The target is Enterocin A Immunity, from Streptococcus.

Target sequence: MEEKCSELYKAIRNAYEDMTIREDNDLSKILLSASNEVIRSGDAGLSALHLDRQLNLYSIRHDFSLPKGVKSLKQLTQEFAADYRKSKEVSKWIKPLLGE

Starting minibinder sequence: SDDDDEEEELIDKLENAKGAFQYLVEENVNRNPRAKQILRSPEAKELVKIKKSEFYKMSHKELKKLLKKYRKIIKKLLKSVDDDDDDDDD

Every structure and binding outcome here comes from prediction rather than measurement.

## Variant 1: Y23W/E26L

The starting design is the first baseline. In its helix 1, Y23 rests against the target's R53 and N56, while E26 touches target I94 and forms a salt bridge with target R85. Once Y23W/E26L is adopted, the binder is predicted to bind more tightly, and this becomes the baseline.

W23 keeps the tyrosine's contacts and also reaches target L57. L26 gives up the salt bridge but lies against target R85, I94 and L98. Broader nonpolar contact probably helps, though neither swap is tested alone.

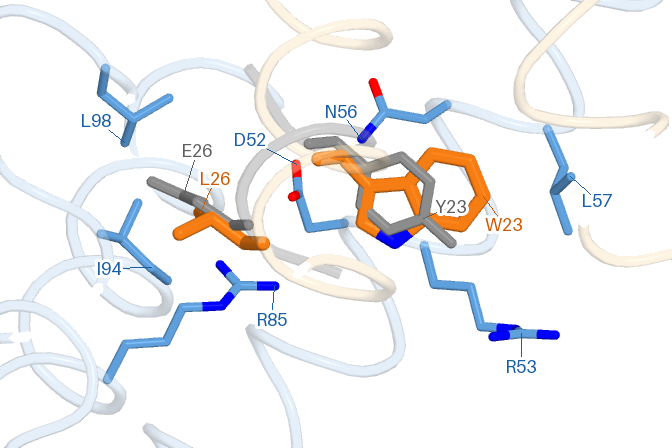
Y23W/E26L near target R53, N56, L57, R85, I94 and L98, with old side chains gray, new ones orange and target residues blue. Dashes in these pictures mark polar contacts in a single prediction; the description keeps to bonds found in a majority of the models.

## Variant 2: A17S/W23E/E27R/L39Y

Binder A17 touches target F64, W23 covers target R53, N56 and L57, and E27 pairs with target R53 and R85. Binder L39 has no stable partner. In this variant, the predicted bond with the target is far weaker than in the baseline.

S17 still touches target F64, Y39 reaches target L97, and E23 pairs with target R53 but loses L57. R27 puts a positive charge beside that same arginine. Repulsion and the missing tryptophan ring likely outweigh the gains.

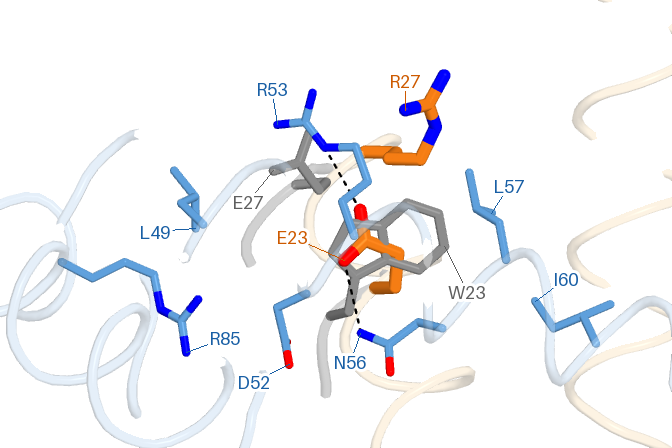
W23E/E27R beside target R53, N56, L57 and R85.

## Variant 3: W23H/N30V

W23H shrinks the ring over target R53, N56 and L57, and N30V changes a loop residue that leans on target W93. Against the target, the variant is predicted to perform worse than the baseline.

H23 keeps target R53 and hydrogen-bonds to R85 but leaves N56 and L57, and binder E27 loses its bridge to target R85. Since V30 still meets target W93, the smaller ring is the likelier cause.

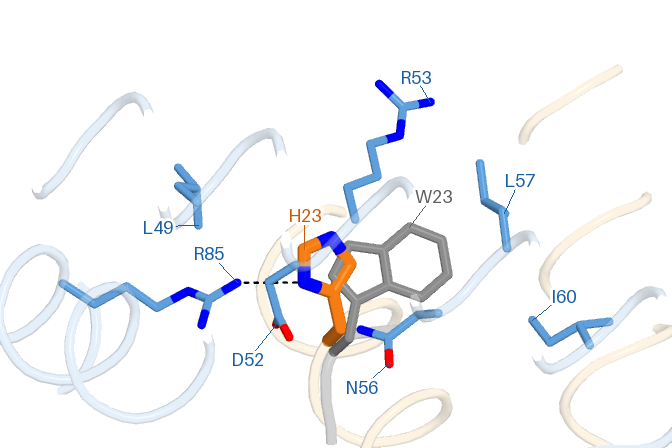
W23H among target R53, N56, L57 and R85.

## Variant 4: V48L/L67I

In the binder's helix 3, V48 touches target L97 and L98; in helix 5, L67 touches target F64. Introduced into this binder, V48L/L67I is a neutral change for predicted binding, so the baseline stays.

L48 holds only target L97, and I67 just grazes target F64. These hydrophobic contacts seem to tolerate some loosening.

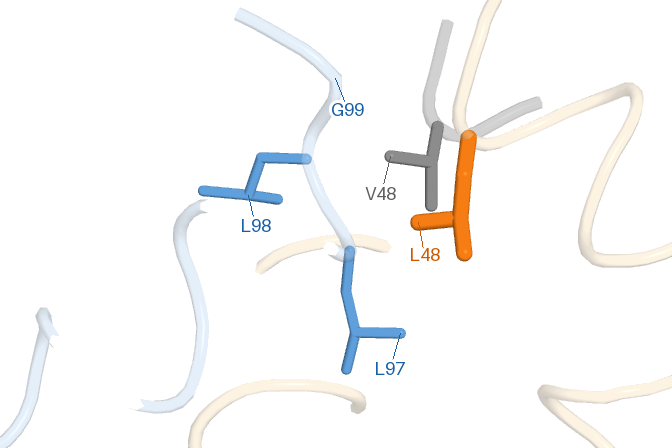
V48L next to target L97, L98 and G99.

## Variant 5: K13R/K18R/L26F/N30P

Binder K13 pairs with target D63 and lies against F64, while binder K18 makes no lasting contact. L26 meets target R85, I94 and L98, and N30 meets target W93. Together, the swaps have essentially no effect on predicted binding and are not kept.

R13 adds a hydrogen bond to the backbone of target D63. F26 retains only target R85, and neither R18 nor P30 engages the target. A gain may offset the losses, or each may matter little.

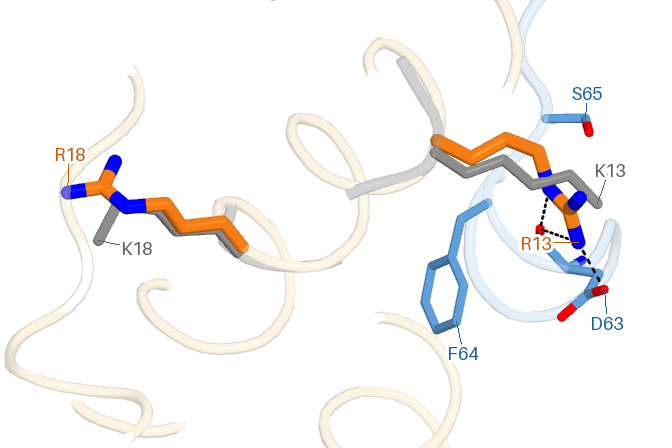
K13R/K18R, with target D63, F64 and S65.

## Variant 6: W23T/V48Q

Polar side chains replace W23, which spans target R53, N56 and L57, and V48, which sits against target L97 and L98. The W23T/V48Q form is predicted to grip the target less tightly than the baseline.

T23 hydrogen-bonds to target D52 and N56, Q48 finds no stable partner, and binder E27 loses its bridge to target R85. The new hydrogen bonds apparently cannot repay the lost packing.

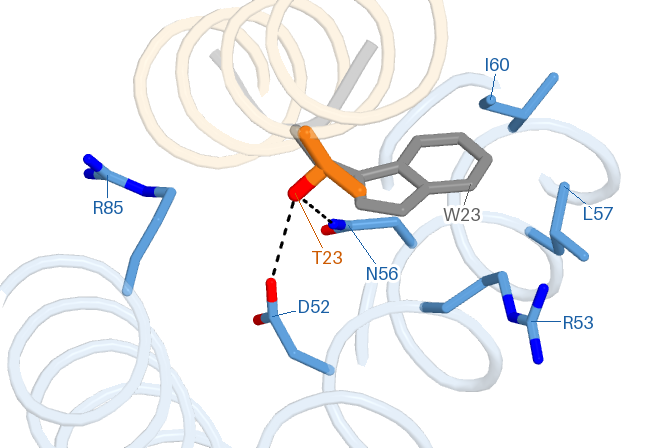
W23T near target D52, R53, N56 and L57.

## Variant 7: K13T/N16L

Binder K13 bridges to target D63 and touches F64. Binder N16 hydrogen-bonds to the backbone of target F64 and nestles against F64 and L66. With K13T/N16L in place, the binder is expected to bind more loosely than the baseline.

T13 still touches target F64, and L16 lies along target F64, S65 and L66, but the salt bridge and backbone hydrogen bond are gone. This target loop appears to need polar partners as well as packing.

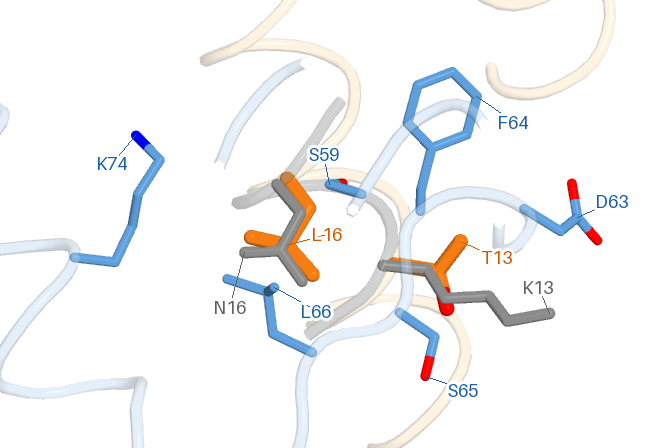
K13T/N16L along target D63, F64, S65 and L66.

## Variant 8: K13E/N16Q/E27S/I74V

K13 pairs with target D63, N16 bonds to the backbone of target F64, E27 pairs with target R53 and R85, and I74 rests on target I60 and F64. In this variant, the computed bond with the target is far weaker than in the baseline.

E13 and S27 make no salt bridges, and Q16 keeps its packing but misses the backbone bond. V74 preserves the isoleucine's contacts, which points to the lost polar interactions as the likely cost.

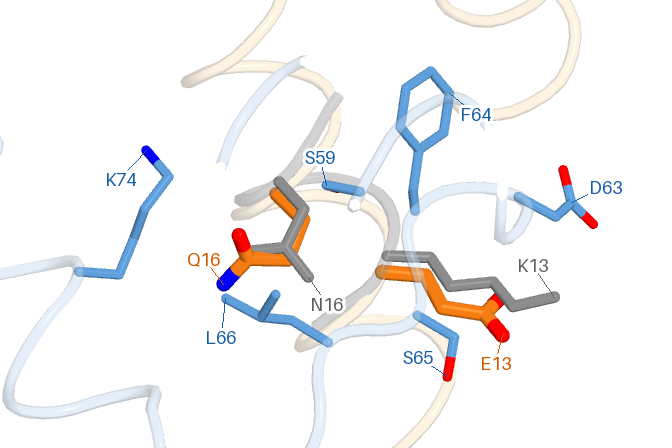
K13E/N16Q beside target D63, F64 and L66.

## Variant 9: W23Y/L26E/Y70F/R71Q

W23, on target R53, N56 and L57, and L26, on target R85, I94 and L98, revert to their starting residues. In binder helix 5, Y70 has no regular partner and R71 pairs with target D63. The variant is predicted to perform worse than the baseline.

Y23 loses target L57, and E26 loses target L98 while forming the bridge to R85 that binder E27 gives up. F70 stays unengaged, and Q71 touches target F64 without pairing with D63. Undoing the earlier gain may explain the drop, leaving the part played by R71Q uncertain.

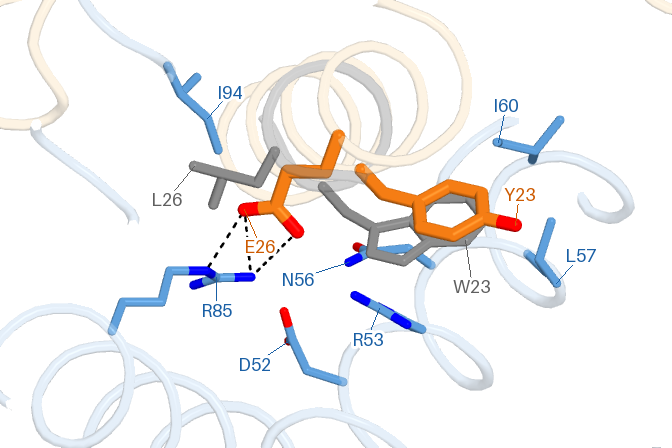
W23Y/L26E near target R53, N56, L57, R85 and I94.

## Variant 10: A17L/A20F

Both alanines face the target from helix 1, with A17 against target F64 and A20 against target N56 and I60. Introduced into this binder, A17L/A20F is a large setback for predicted binding.

No reliable bound arrangement emerges, so there are no new contacts to read. Plausibly, the alanines let the helix sit close to the target, and bulk at one or both positions prevents that.

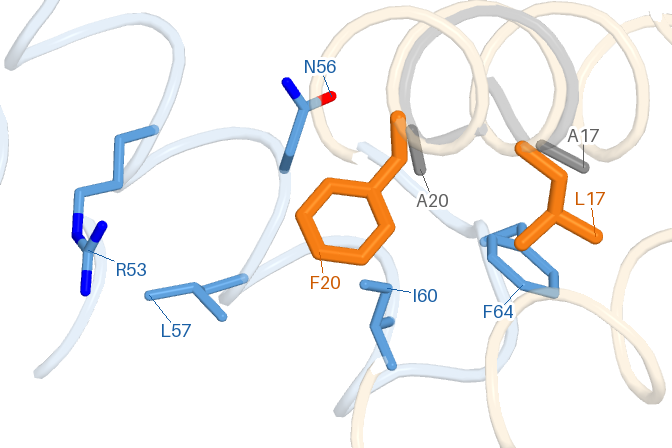
A17L/A20F laid onto the baseline's pose, near target N56, I60 and F64.

## Variant 11: L26H/L39F/R71E/I74R

Binder L26 touches target R85, I94 and L98, while binder L39 lacks a consistent contact. R71 pairs with target D63, and I74 lies on target I60 and F64. The combination is computed to be unfavorable relative to the baseline.

The binder shifts position, with H26 and F39 unengaged. R74 bonds to the backbone of target I60 and pairs with D63, but E71 brings a negative charge near that aspartate and binder K13 loses its bridge to it. The new pairing probably fails to offset this disruption, though the shift obscures individual effects.

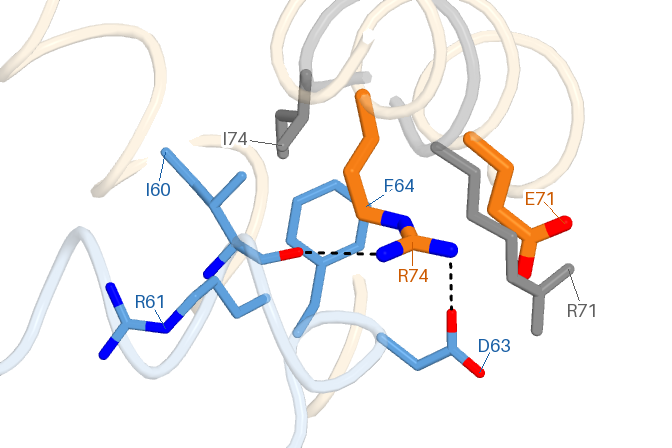
R71E/I74R near target I60, D63 and F64, with the old binder laid onto the new pose.

## Variant 12: K13R/G19S/K36R/I74V

K13 engages target D63 and F64, G19 only brushes target N56 and Q78, and I74 sits on target I60 and F64. Binder K36, in helix 2, has no stable partner. This form is predicted to grip the target more tightly, and all four swaps enter the baseline.

S19 offers a hydroxyl that hydrogen-bonds to target N56, K74 and Q78. R13 keeps the lysine's contacts and adds a bond to the backbone of target D63. V74 keeps the same partners, and R36 has none. The added hydrogen bonds are a plausible cause, but no swap is isolated, and K13R also appears in the neutral variant 5.

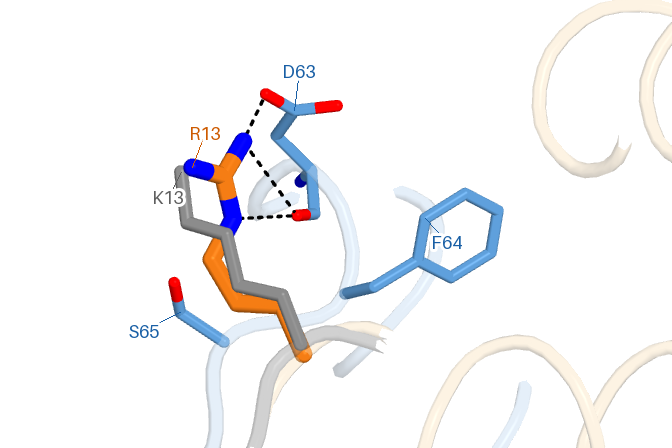
K13R beside target D63, F64 and S65.

## Variant 13: R13M/L26M/R40E/V74M

In the new baseline, R13 bonds to target D63, L26 touches target R85 and I94, and V74 touches target I60 and F64. Binder R40 makes no lasting contact. Once these swaps are made, the binder is predicted to bind more loosely.

M13 touches target D63 and F64 but makes neither salt bridge nor hydrogen bond. M26 keeps only target R85, and E40 stays unengaged. M74 retains its partners, yet binder R71 and L78 lose their packing on target F64 and I60, respectively. Lost polar bonds and a less snug helix 5 could both contribute.

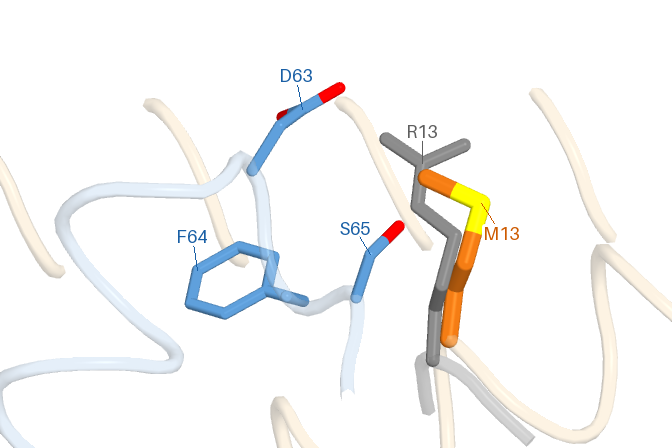
R13M beside target D63, F64 and S65.

## Variant 14: R13Y/A20E

Binder R13 holds target D63 and F64, and A20 tucks against target N56, I60 and F64. In the R13Y/A20E variant, the modelled bond with the target is far weaker than in the baseline.

The binder cannot be placed with confidence, so contacts offer no explanation. Tyrosine lacks the charge to pair with target D63, and glutamate may force a large, charged group into a space suited to a methyl.

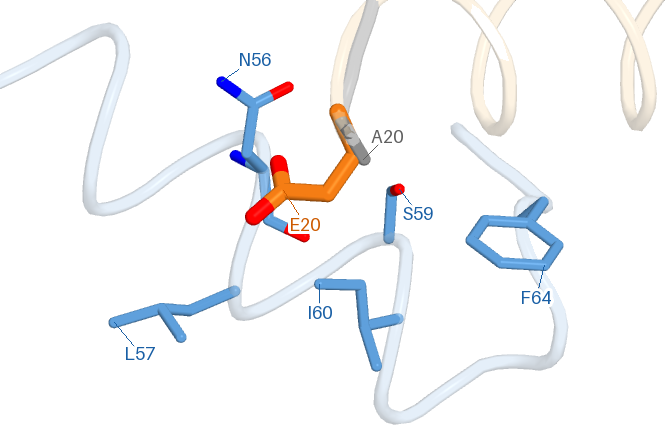
A20E laid onto the baseline's pose, among target N56, I60 and F64.

## Variant 15: R13S/A17G/L26F/L78E

R13 bonds to target D63 and, like A17, touches target F64. L26 meets target R85 and I94, and L78 in helix 5 meets target I60. Against the target, this variant is predicted to perform far worse than the baseline.

S13, G17 and E78 only skim the former partners, F26 touches target R85 and V90, and binder E27 loses its bridge to target R85. Since L26F is tolerated in variant 5, the weakened hold around target I60, D63 and F64 is the likelier cause.

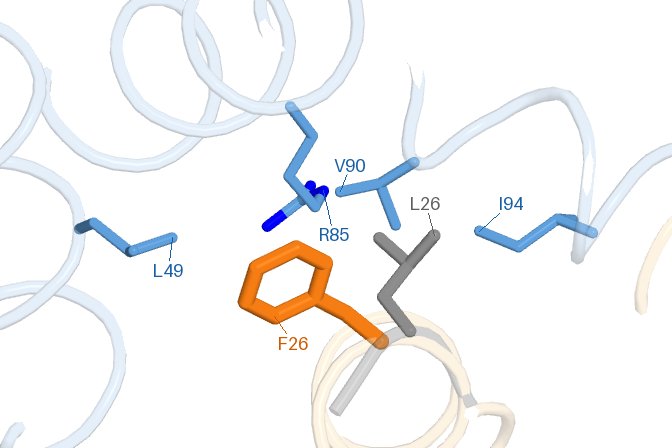
L26F near target R85, V90 and I94.

## Variant 16: L26Q/V29I/L39A/R40M

L26 lies against target R85 and I94. Binder V29 touches target L97, which binder L39 only grazes, and binder R40 has no regular partner. Introduced together, these swaps are neutral for predicted binding and are not carried forward.

Q26 touches and hydrogen-bonds to target R85, while I29, A39 and M40 make no stable contact. This region seems forgiving. Binder S19 also loses its bonds to target N56 and K74, a caution against crediting those alone for variant 12.

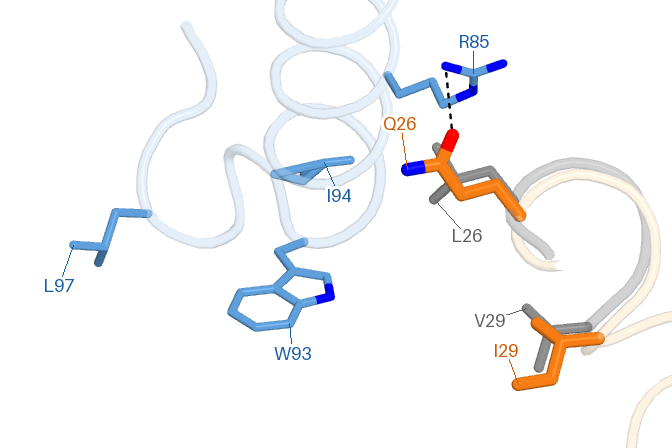
L26Q/V29I near target R85, W93, I94 and L97.

## Variant 17: A17Y/N30F

Aromatic rings replace A17, which faces target F64, and N30, which leans on target W93. The pair is computed to be strongly unfavorable relative to the baseline.

The prediction yields no trustworthy complex. As in variant 10, a large residue occupies binder position 17, so crowding against target F64 is a reasonable suspicion, although N30F may contribute.

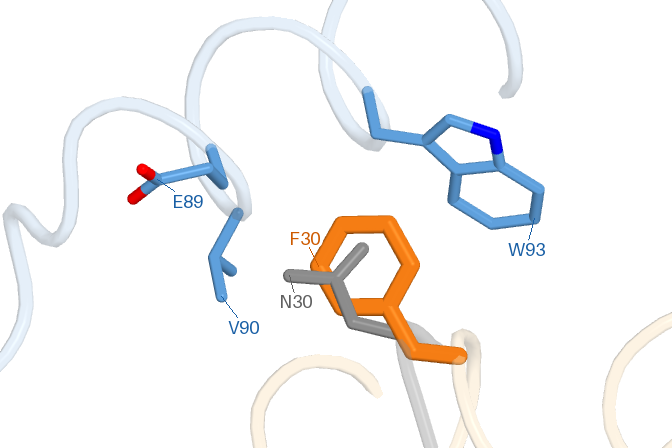
N30F beside target E89, V90 and W93.

## Variant 18: S41T/K76E

Neither S41, in a binder loop, nor K76, in binder helix 5, contacts the target consistently. The S41T/K76E form is predicted to grip about as tightly as the baseline, which stays in place.

T41 and E76 are likewise unengaged, which is probably why even a charge reversal makes little difference.

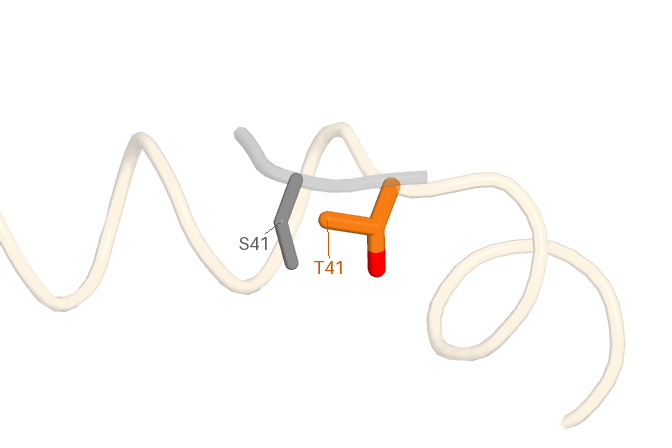
S41T, with no target residue close enough to be drawn.

## Variant 19: D12N/A20T/V48I/R71K

Binder D12 pairs with target K71, A20 fits against target N56, I60 and F64, and V48 touches target L98. Binder R71 engages target D63 and F64. With these swaps in place, the binder is expected to bind more loosely than the baseline.

N12 loses the salt bridge, and I48 loses target L98. T20 keeps its packing and adds a hydrogen bond to target N56, while the binder's new K71 preserves the arginine's contacts. The losses at binder positions 12 and 48 may be responsible, though threonine's extra bulk cannot be excluded.

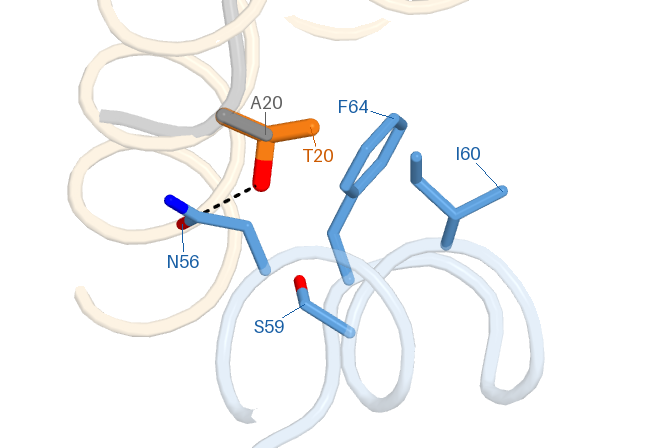
A20T among target N56, S59, I60 and F64.

## What the predictions favor

The best design overall is variant 12, which carries K13R/G19S/Y23W/E26L/K36R/I74V relative to the start. It is predicted to bind better than the starting design, with a confidently modelled interface.

Final sequence: SDDDDEEEELIDRLENAKSAFQWLVLENVNRNPRARQILRSPEAKELVKIKKSEFYKMSHKELKKLLKKYRKIVKKLLKSVDDDDDDDDD

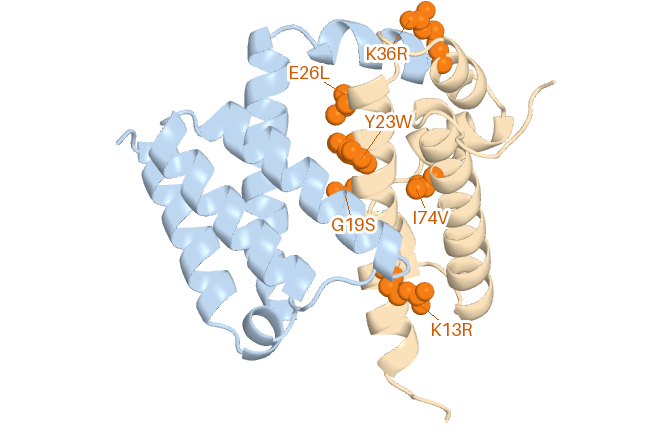
The final complex, with the target pale blue, the binder pale orange and side chains that differ from the start as orange spheres.

Because swaps always come in groups, preferences at single positions are inferences. Binder helix 1 carries most of the interface. Around the target's D63–L66 loop, the predictions favor arginine or lysine at binder position 13 and asparagine at 16 to bond with the backbone. Helix 5 supports this with a positive residue at 71 for target D63, and nonpolar residues at 67, 74 and 78 against target I60 and F64.

Elsewhere along helix 1, the predictions favor alanine at 17 and 20, tryptophan at 23 across target R53, N56 and L57, and possibly serine at 19 for hydrogen bonding. Acidic residues at binder positions 12 and 27 complement target K71 and R85. Binder positions 26, 29, 30 and 48, facing target R85 and W93–L98, appear more tolerant.

The changes to avoid, by these predictions, are bulky side chains at binder positions 17 and 20, smaller ones at 23, loss of the positive charge at 13, and like charges beside target R53 or D63.